Tuning an antibody against a clostridial GTP-binding protein

A histidine in a loop of the target, a GTP-binding protein from an unclassified Clostridium, meets both chains of this antibody Fv. To one side lies a largely acidic helix, and to the other a hydrophobic patch.

Target sequence: MESYDIELKDRPAFLAANKMFETFSIDKLRAFSEEEIDKILLSLNQQEYGFIVRAKGIVQLSTKKLVYFDYTPHHYHWEYLETVKITKVTVIGSNLDKKKIVGIFY

Starting antibody: VH: QVQLQQPGTDLVKPGASVKLSCKASGYTYTRYLLHWVKQRPGQGLEWIGNIVLRSGLSNQNEKFKNKATLTVDKSSSTAYMHLSSLTSEDSAVYYCAISTNYNSYWGQGTTLTVSS VL: DIVMTQSQKFMSTSVGDRVSVTCKASQNIYIGVAWYQQKPGQSPKALIYSASSRLSGVPDRFTGSGSGTDFTLTISDVQSEDLTEYFCEQLYSGPYTFGGGTKLEIK

Modelled complex:
């Protein structure tokens, strides 16, 4: 069973048999402080969210600057963006609690 | 590219304390999470904890909560790990590391020897 | 704590062979595994995150597979520089834990 397509380009060949991941996006985002970004990214490994394999996004700081972040288990980074882009967060993982995850970013 | 500089060796007596350093260089715009890892000779690796270089926010392996204290000096981009009440069990190589989805950067490790 | 077991402490192989290093987690960790290579006297080098995602600069002959509890690092066309030690690590839940390692030796 399963005919999966290429939903997760960074994901391994085991996807050929079964889909292991869910993907969803958050477009309605609040502004953040830099301290909040670090606290949020450090918290994404909590079991209550499910297993987040990757989270990436562009969010706005309280100062109006934009930042890009990229999270995988055990590590993350973020950096200021020089160019204007729309804000969005995309989350990829297994057994995700989407409501709780959205609650972090909304 | 990111580079992590650690002192090569440190020799200390049982019961003393030591402060191991890890200086990050080679980047200016990216905010990273830094990890500390212990490796005893002939044994595997142990995760000690992590710390955010920008803010000093940290998480730590409960096993090390009474042994290791993680701090940062933000002005010098240097992470520190303070090890207290040293015993022979603390003799190990201690690494610091930063990783992204695509790259992994490790210090060369500090070999700590606790000996009378 | 999640225990990562590498039951093969030593494995013999020859240059040009295909060898598989295994790692078993004590519980479901989905794809939350990384693989590391460590040469004597050097720092570990990350090869693979998320079970099968190779890091930059890692040769195609290194492939990772598995999910759940059983994970494999496969080295095809083994080179002499590959005859060293490999560790798995679970990245699913803190505290993060490593396997005990597998040393590849010349046959």
């Amino acid at each position: 069973m399963e005919s999966y397509d290429i939903e997760l380009k960074d994901r391994p060949a085991f996807l050929a048999a079964n889909k292991m991941f869910e993907t969803f996006s958050i477009d309605k985002l609040r502004a953040f402080s830099e301290e909040e970004i670090d606290k949020i990214l450090l918290s994404l490994n909590q079991q209550e969210y499910g297993f987040i394999v990757r989270a990436k996004g562009i969010v706005q700081l309280s100062t109006k600057k934009l930042v890009y972040f990229d999270y995988t288990p055990h590590h993350y980074h973020w950096e200021y963006l020089e160019t204007v882009k729309i804000t969005k967060v995309t989350v990829i993982g297994s057994n995700l609690d989407k409501k709780k995850i959205v609650g972090i970013f909304y | 590219q990111v580079q992590l500089q650690q002192p090569g060796t440190d020799l200390v007596k049982p019961g003393a304390s030591v402060k191991l350093s890890c200086k990050a260089s080679g980047y200016t715009y990216t905010r990273y999470l830094l990890h500390w890892v212990k490796q005893r000779p002939g044994q595997g690796l142990e995760w000690i904890g992590n710390i955010v270089l920008r803010s000093g926010l940290s998480n730590q392996n409960e096993k090390f909560k009474n042994k290791a204290t993680l701090t940062v000096d933000k002005s010098s981009s240097t992470a520190y790990m303070h090890l207290s009440s040293l015993t022979s069990e603390d003799s190990a190589v201690y690494y610091c590391a930063i990783s992204t989805n695509y790259n992994s950067y490790w210090g060369q490790g500090t070999t700590l020897t606790v000996s009378s | 704590d999640i225990v990562m077991t590498q039951s093969q402490k030593f494995m013999s192989t020859s240059v040009g062979d295909r060898v598989s290093v295994t790692c078993k987690a004590s519980q479901n960790i989905y794809i939350g595994v990384a693989w590391y290579q460590q040469k004597p006297g050097q720092s570990p080098k990350a090869l693979i995150y998320s079970a099968s995602s190779r890091l930059s600069g890692v040769p195609d002959r290194f492939t990772g597979s598995g999910s759940g509890t059983d994970f494999t690092l496969t080295i095809s066309d083994v080179q002499s520089e590959d005859l060293t030690e490999y560790f798995c690590e679970q990245l699913y839940s803190g505290p993060y834990t490593f396997g005990g390692g597998t040393k590849l030796e010349i046959k």

Nothing here was measured: the structures and the effects on binding all come from computational prediction. Residues are numbered sequentially along each chain, without an antibody numbering scheme. Each step mutates the parent, meaning the best design so far.

Q: Light-chain Y96, in CDR-L3, hydrogen-bonds to target N45 and rests against that loop histidine, H74. What does Y96F do?

A: It is expected to reduce affinity, so the starting design remains the parent. Phenylalanine still touches target N45 but loses the hydrogen bond and the H74 contact. The hydroxyl probably both engages the asparagine and positions the ring.

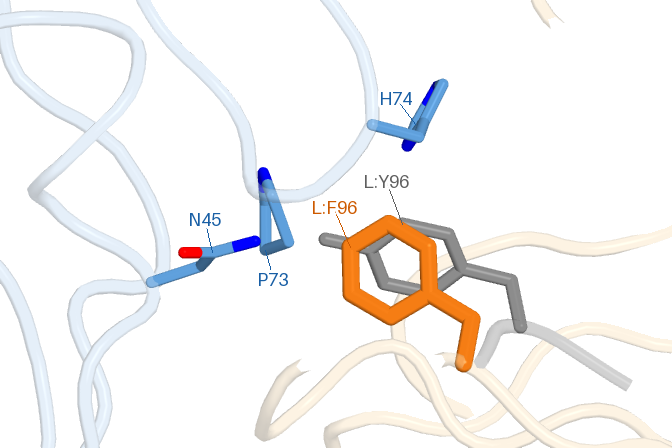
Light-chain Y96F, with the old side chain gray, the new one orange, and target N45, P73 and H74 blue. In every panel, a dashed line is a polar contact in that particular model; the description keeps to bonds found in a majority of the models.

Q: Heavy-chain L57, in CDR-H2, lies against target K39, while light-chain G32, in CDR-L1, grazes target F51. How does L57V + G32A fare?

A: The pair is expected to enhance affinity and is carried forward. Valine contacts D38, K39 and L42 on the target helix, and alanine settles against target F51. Heavy-chain S55 also gains a hydrogen bond to target D38. A compact branch may fit the helix better, and a methyl may fill a gap, but their contributions cannot be separated.

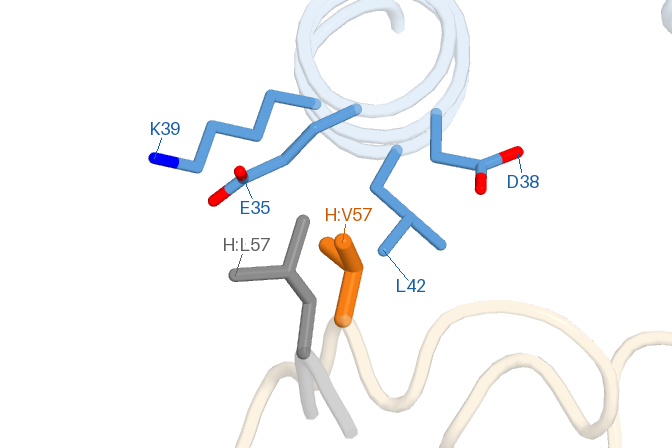
Heavy-chain L57V beside target E35, D38, K39 and L42.

Q: Heavy-chain V52, in CDR-H2, now touches target D38. What follows from V52A?

A: Enhanced affinity is expected, and this becomes the parent. Alanine keeps the contact while the antibody shifts: heavy-chain R31 pairs its backbone with that of target W78, and heavy-chain H35 regains a hydrogen bond to the target H74 backbone. Less bulk may allow better seating.

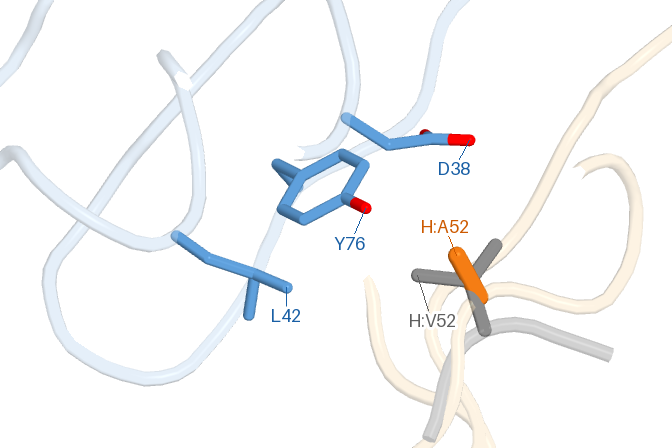
Heavy-chain V52A with target D38, L42 and Y76.

Q: Heavy-chain S99, in CDR-H3, sits against target H75. Does S99T matter?

A: Affinity is expected to stay about the same, and the parent stands. Threonine touches the same histidine, so its extra methyl apparently adds little.

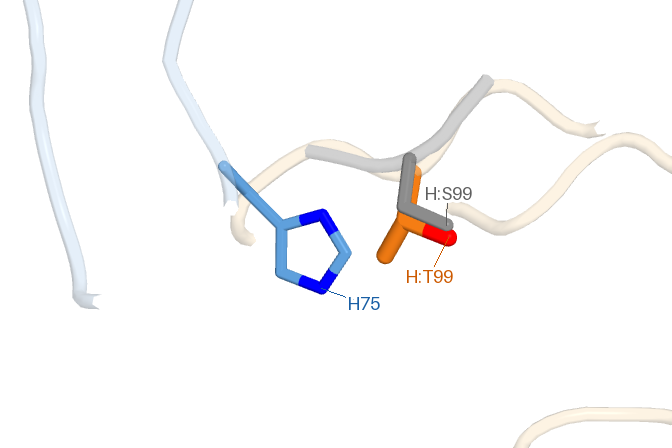
Heavy-chain S99T next to target H75.

Q: Light-chain G94, in CDR-L3, only brushes target N45. What about G94S?

A: No real change in affinity is predicted, so glycine stays. Serine's contact is just as faint, suggesting that its hydroxyl finds no partner on the target.

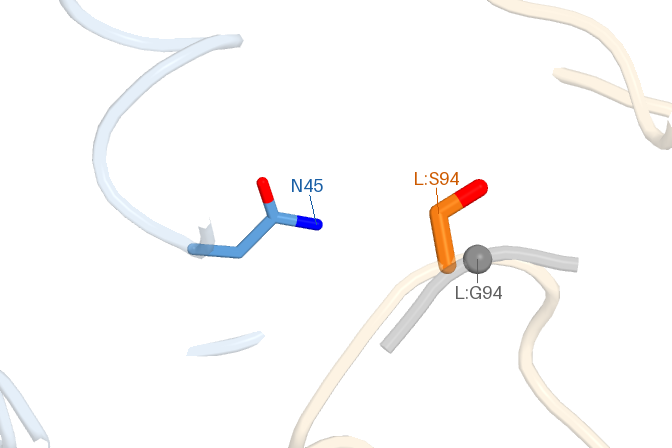
Light-chain G94S near target N45.

Q: Heavy-chain R31, in CDR-H1, leans on target W78 and bonds to its backbone. In CDR-H3, heavy-chain S99 touches target H75, and heavy-chain N101 hydrogen-bonds to target D70 and T72. What does R31E + S99I + N101G do?

A: It is expected to leave affinity much as it was and is not kept. Glutamate retains the backbone bond but approaches the like charge of target D38, isoleucine still touches the histidine, and glycine makes no lasting contact. Either the asparagine's bonds matter little or other changes offset their loss.

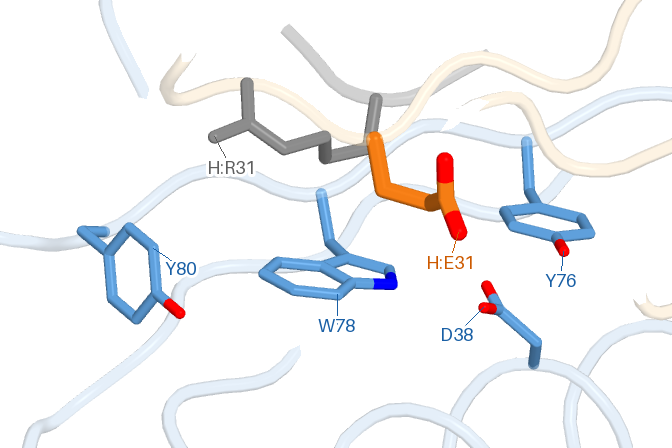
Heavy-chain R31E among target D38, Y76, W78 and Y80.

Q: Light-chain G94 hardly reaches target N45. How does the longer side chain of G94Q fare?

A: Expected affinity holds level, and the parent is retained. Glutamine merely skims target L42 and N45, so this position probably lies at the fringe of the interface.

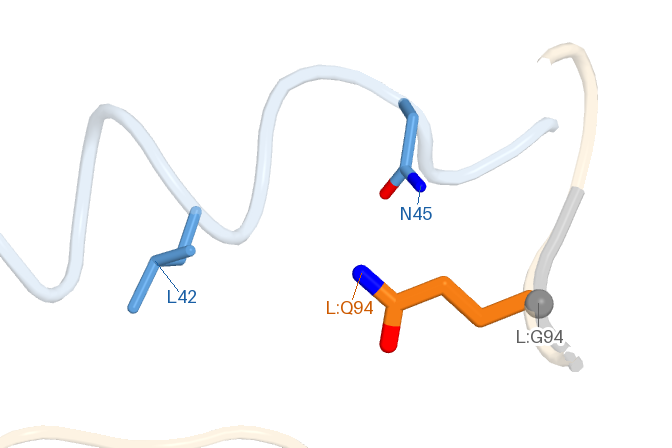
Light-chain G94Q with target L42 and N45.

Q: Light-chain Y92, in CDR-L3, hydrogen-bonds to target Q47 and lies against it and F51. What comes of Y92T?

A: Predicted affinity hardly moves, and tyrosine stays. Threonine only grazes target N45 and F51, but the antibody repositions, and heavy-chain R54 gains a bond to the target W78 backbone. That rearrangement may compensate for the missing ring.

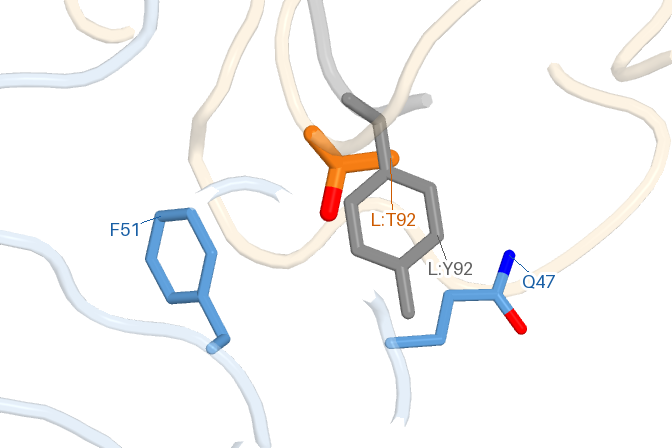
Light-chain Y92T beside target Q47 and F51.

Q: Heavy-chain V57 contacts target D38, K39 and L42, and light-chain L91, in CDR-L3, contacts target P73 and H74. What does V57N + L91H do?

A: The pair is expected to reduce affinity sharply and is dropped. Asparagine scarcely reaches the helix. Histidine keeps leucine's partners, but heavy-chain H35 loses its hold on target H74. Polar groups may suit these packing sites poorly, though either mutation could be responsible.

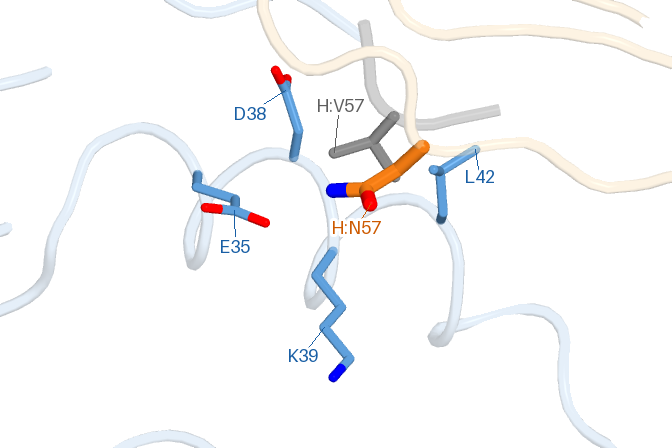
Heavy-chain V57N with target E35, D38, K39 and L42.

Q: Light-chain Y92 offers its ring to target Q47 and F51, along with a hydrogen bond to the glutamine. What about Y92F?

A: Affinity is expected to be essentially unchanged, leaving the parent in place. Phenylalanine preserves the packing without the hydrogen bond, which therefore seems dispensable, unlike that of light-chain Y96.

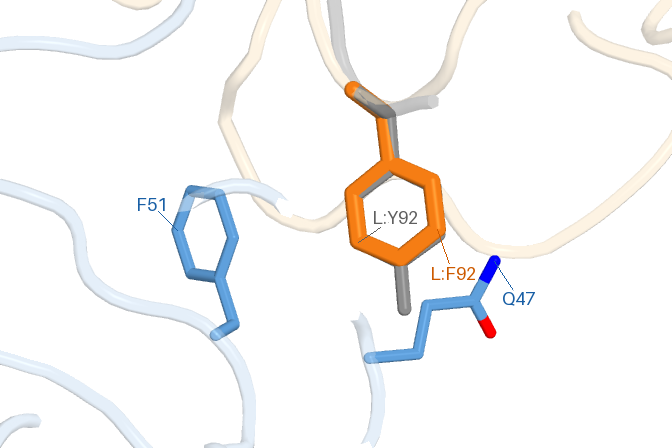
Light-chain Y92F against target Q47 and F51.

Q: Heavy-chain R31 meets target W78 through packing and a backbone bond. Light-chain Y49, in the framework, touches and hydrogen-bonds to target H75. How does R31K + Y49D compare?

A: It is about even in predicted affinity and is not adopted. Lysine keeps the backbone bond and forms salt bridges with target E2 and E79, while aspartate pairs with target R11. However, heavy-chain R54 loses its bridge to target E34. That loss, and the cost of stripping water from charges, may cancel the gains.

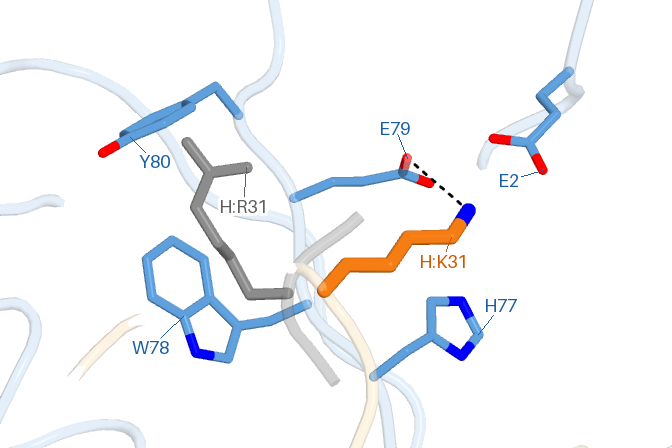
Heavy-chain R31K with target E2, H77, W78 and E79.

Q: Light-chain I31, in CDR-L1, nestles among target F14, F21, F51 and V53. What does I31V change?

A: Little is expected to happen to affinity, so isoleucine remains. Valine reaches only target F21 and F51, which may be the part of this hydrophobic patch that counts.

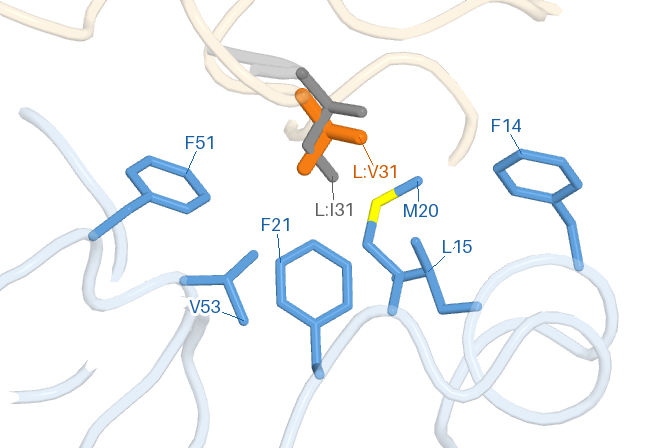
Light-chain I31V among target F14, F21, F51 and V53.

Q: Heavy-chain Y32, in CDR-H1, touches target H77, heavy-chain N101 bonds to target D70 and T72, and light-chain Y92 engages target Q47 and F51. What follows from Y32W + N101F + Y92W?

A: Similar affinity is predicted, and the parent stands. The heavy-chain tryptophan moves to target H75, phenylalanine spreads over target R11, D70, T72, H75 and H77, and the light-chain tryptophan adds target G50. Lost hydrogen bonds, including the backbone link from heavy-chain R31 to target W78, may offset the broader packing.

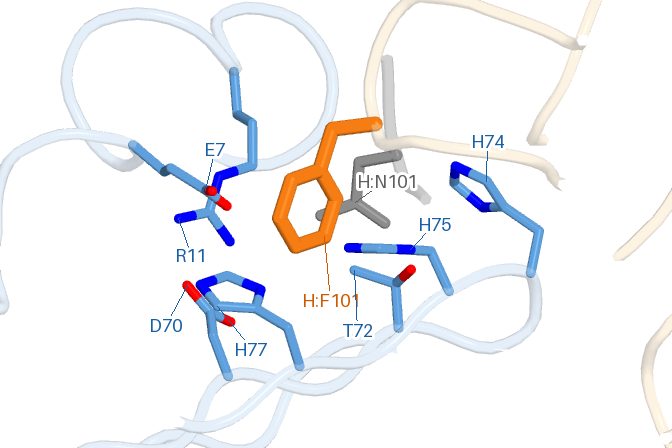
Heavy-chain N101F with target R11, D70, T72, H75 and H77.

Q: Heavy-chain R31 engages target W78, heavy-chain S99 touches target H75, and light-chain G94 skims target N45. What about R31D + S99T + G94A?

A: The set is expected to be neutral for affinity and is left behind. Aspartate keeps the backbone bond but sits near negative target E79, threonine makes a backbone hydrogen bond with target H75, and alanine remains peripheral. These positions seem to tolerate such exchanges.

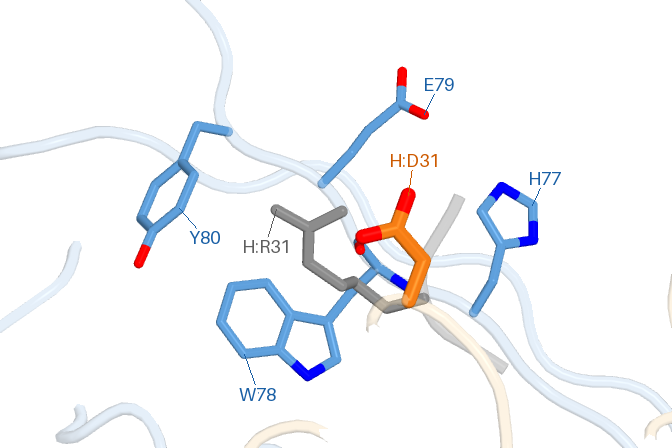
Heavy-chain R31D near target H77, W78, E79 and Y80.

Q: Heavy-chain S55, in CDR-H2, touches target E35 and hydrogen-bonds to target D38. Heavy-chain R31 and S99 still meet target W78 and H75, respectively. How does R31E + S55T + S99N fare?

A: This combination is expected to enhance affinity and becomes the parent. Threonine keeps serine's contacts and adds target E34, while asparagine bonds to the target H74 backbone, which heavy-chain H35 releases. Glutamate leaves target W78 and lies near the like charge of E79, but heavy-chain R54 picks up the tryptophan's backbone. Threonine and asparagine look the likelier contributors, although neither is tested alone.

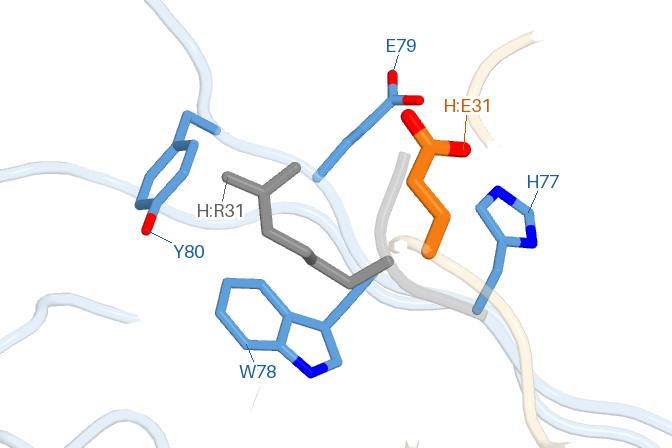
Heavy-chain R31E with target H77, W78, E79 and Y80.

Q: Heavy-chain T55 lies against target E34, E35 and D38, hydrogen-bonding to the last. Light-chain Y49 now touches target H74. What does T55R + Y49Q do?

A: A large reduction in affinity is expected, so both are discarded. Arginine forms a salt bridge with target E34 but gives up E35 and D38, and glutamine hydrogen-bonds to target H74. Close fit on the helix may matter more than opposite charge, though the light-chain mutation could share the blame.

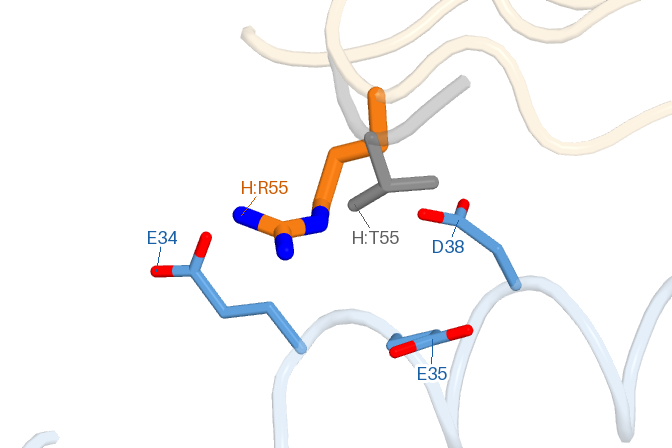
Heavy-chain T55R beside target E34, E35 and D38.

Q: Heavy-chain E31 sits near target E79, another negative charge. What comes of E31Y?

A: Affinity is expected to remain comparable, and glutamate stays. Tyrosine lies against target W78 and Y80 and restores the backbone pairing, but heavy-chain R54 and N99 lose their bonds to the target backbone. One set of contacts seems to replace another.

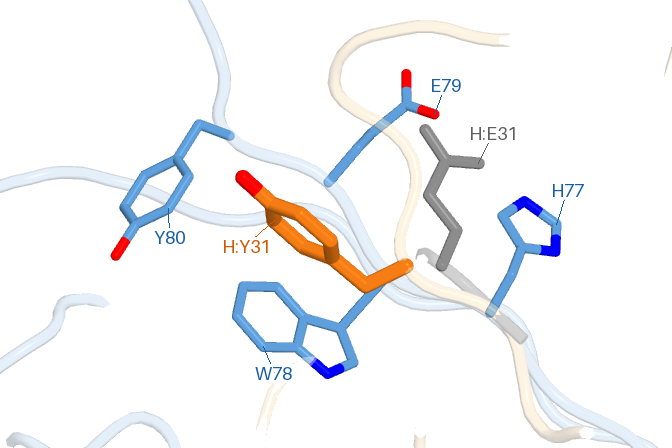
Heavy-chain E31Y among target H77, W78, E79 and Y80.

Q: Heavy-chain A52 touches target D38, heavy-chain R54 in CDR-H2 rests on target W78 and bonds to its backbone, and heavy-chain N101 now touches target H75. How does A52M + R54W + N101I compare?

A: It is expected to reduce affinity greatly, and the parent is kept. Each new residue retains its packing partner, but tryptophan lacks arginine's hydrogen bond and the antibody shifts. Crowding in CDR-H2 is plausible, given the earlier result for heavy-chain V52A, but the contacts single out no cause.

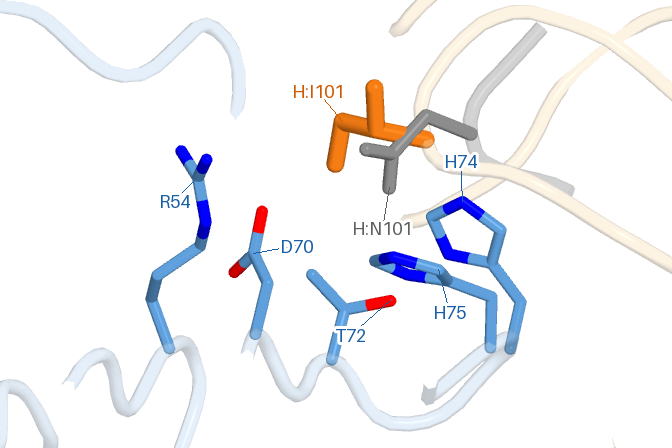
Heavy-chain N101I with target R54, D70, T72, H74 and H75.

The best design carries heavy-chain R31E + V52A + S55T + L57V + S99N and light-chain G32A. Together these are expected to enhance affinity greatly over the start, and the interface is predicted with confidence.

Its sequence: VH: QVQLQQPGTDLVKPGASVKLSCKASGYTYTEYLLHWVKQRPGQGLEWIGNIALRTGVSNQNEKFKNKATLTVDKSSSTAYMHLSSLTSEDSAVYYCAINTNYNSYWGQGTTLTVSS VL: DIVMTQSQKFMSTSVGDRVSVTCKASQNIYIAVAWYQQKPGQSPKALIYSASSRLSGVPDRFTGSGSGTDFTLTISDVQSEDLTEYFCEQLYSGPYTFGGGTKLEIK

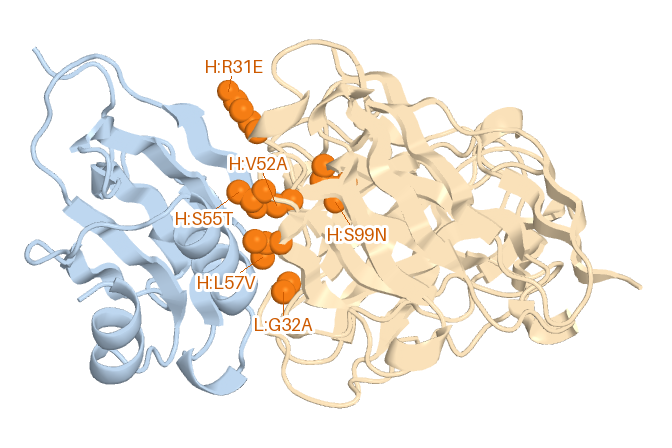
The final complex, with the target pale blue, the antibody pale orange, and side chains that differ from the start as orange spheres.

Against the target helix from E34 to L42, the predictions favor compact residues: heavy-chain A52, the hydrogen-bonding T55 and the nonpolar V57. Only the alanine's benefit is shown in isolation. Around target H74 and W78, the favored design combines packing by light-chain L91 with hydrogen bonds from heavy-chain N99 and R54 to the target backbone. Target F51 is covered by hydrophobic light-chain Y30, I31, A32 and Y92, and target N45 appears to want the hydroxyl of light-chain Y96.

Heavy-chain position 31 and light-chain positions 92 and 94 accept varied side chains, and extra salt bridges or larger rings bring no dependable predicted gain. The predictions argue against removing the light-chain Y96 hydroxyl and, on the evidence of combined mutations only, against polar replacements at heavy-chain 57 and light-chain 91 or bulky replacements at heavy-chain 52, 54 and 55.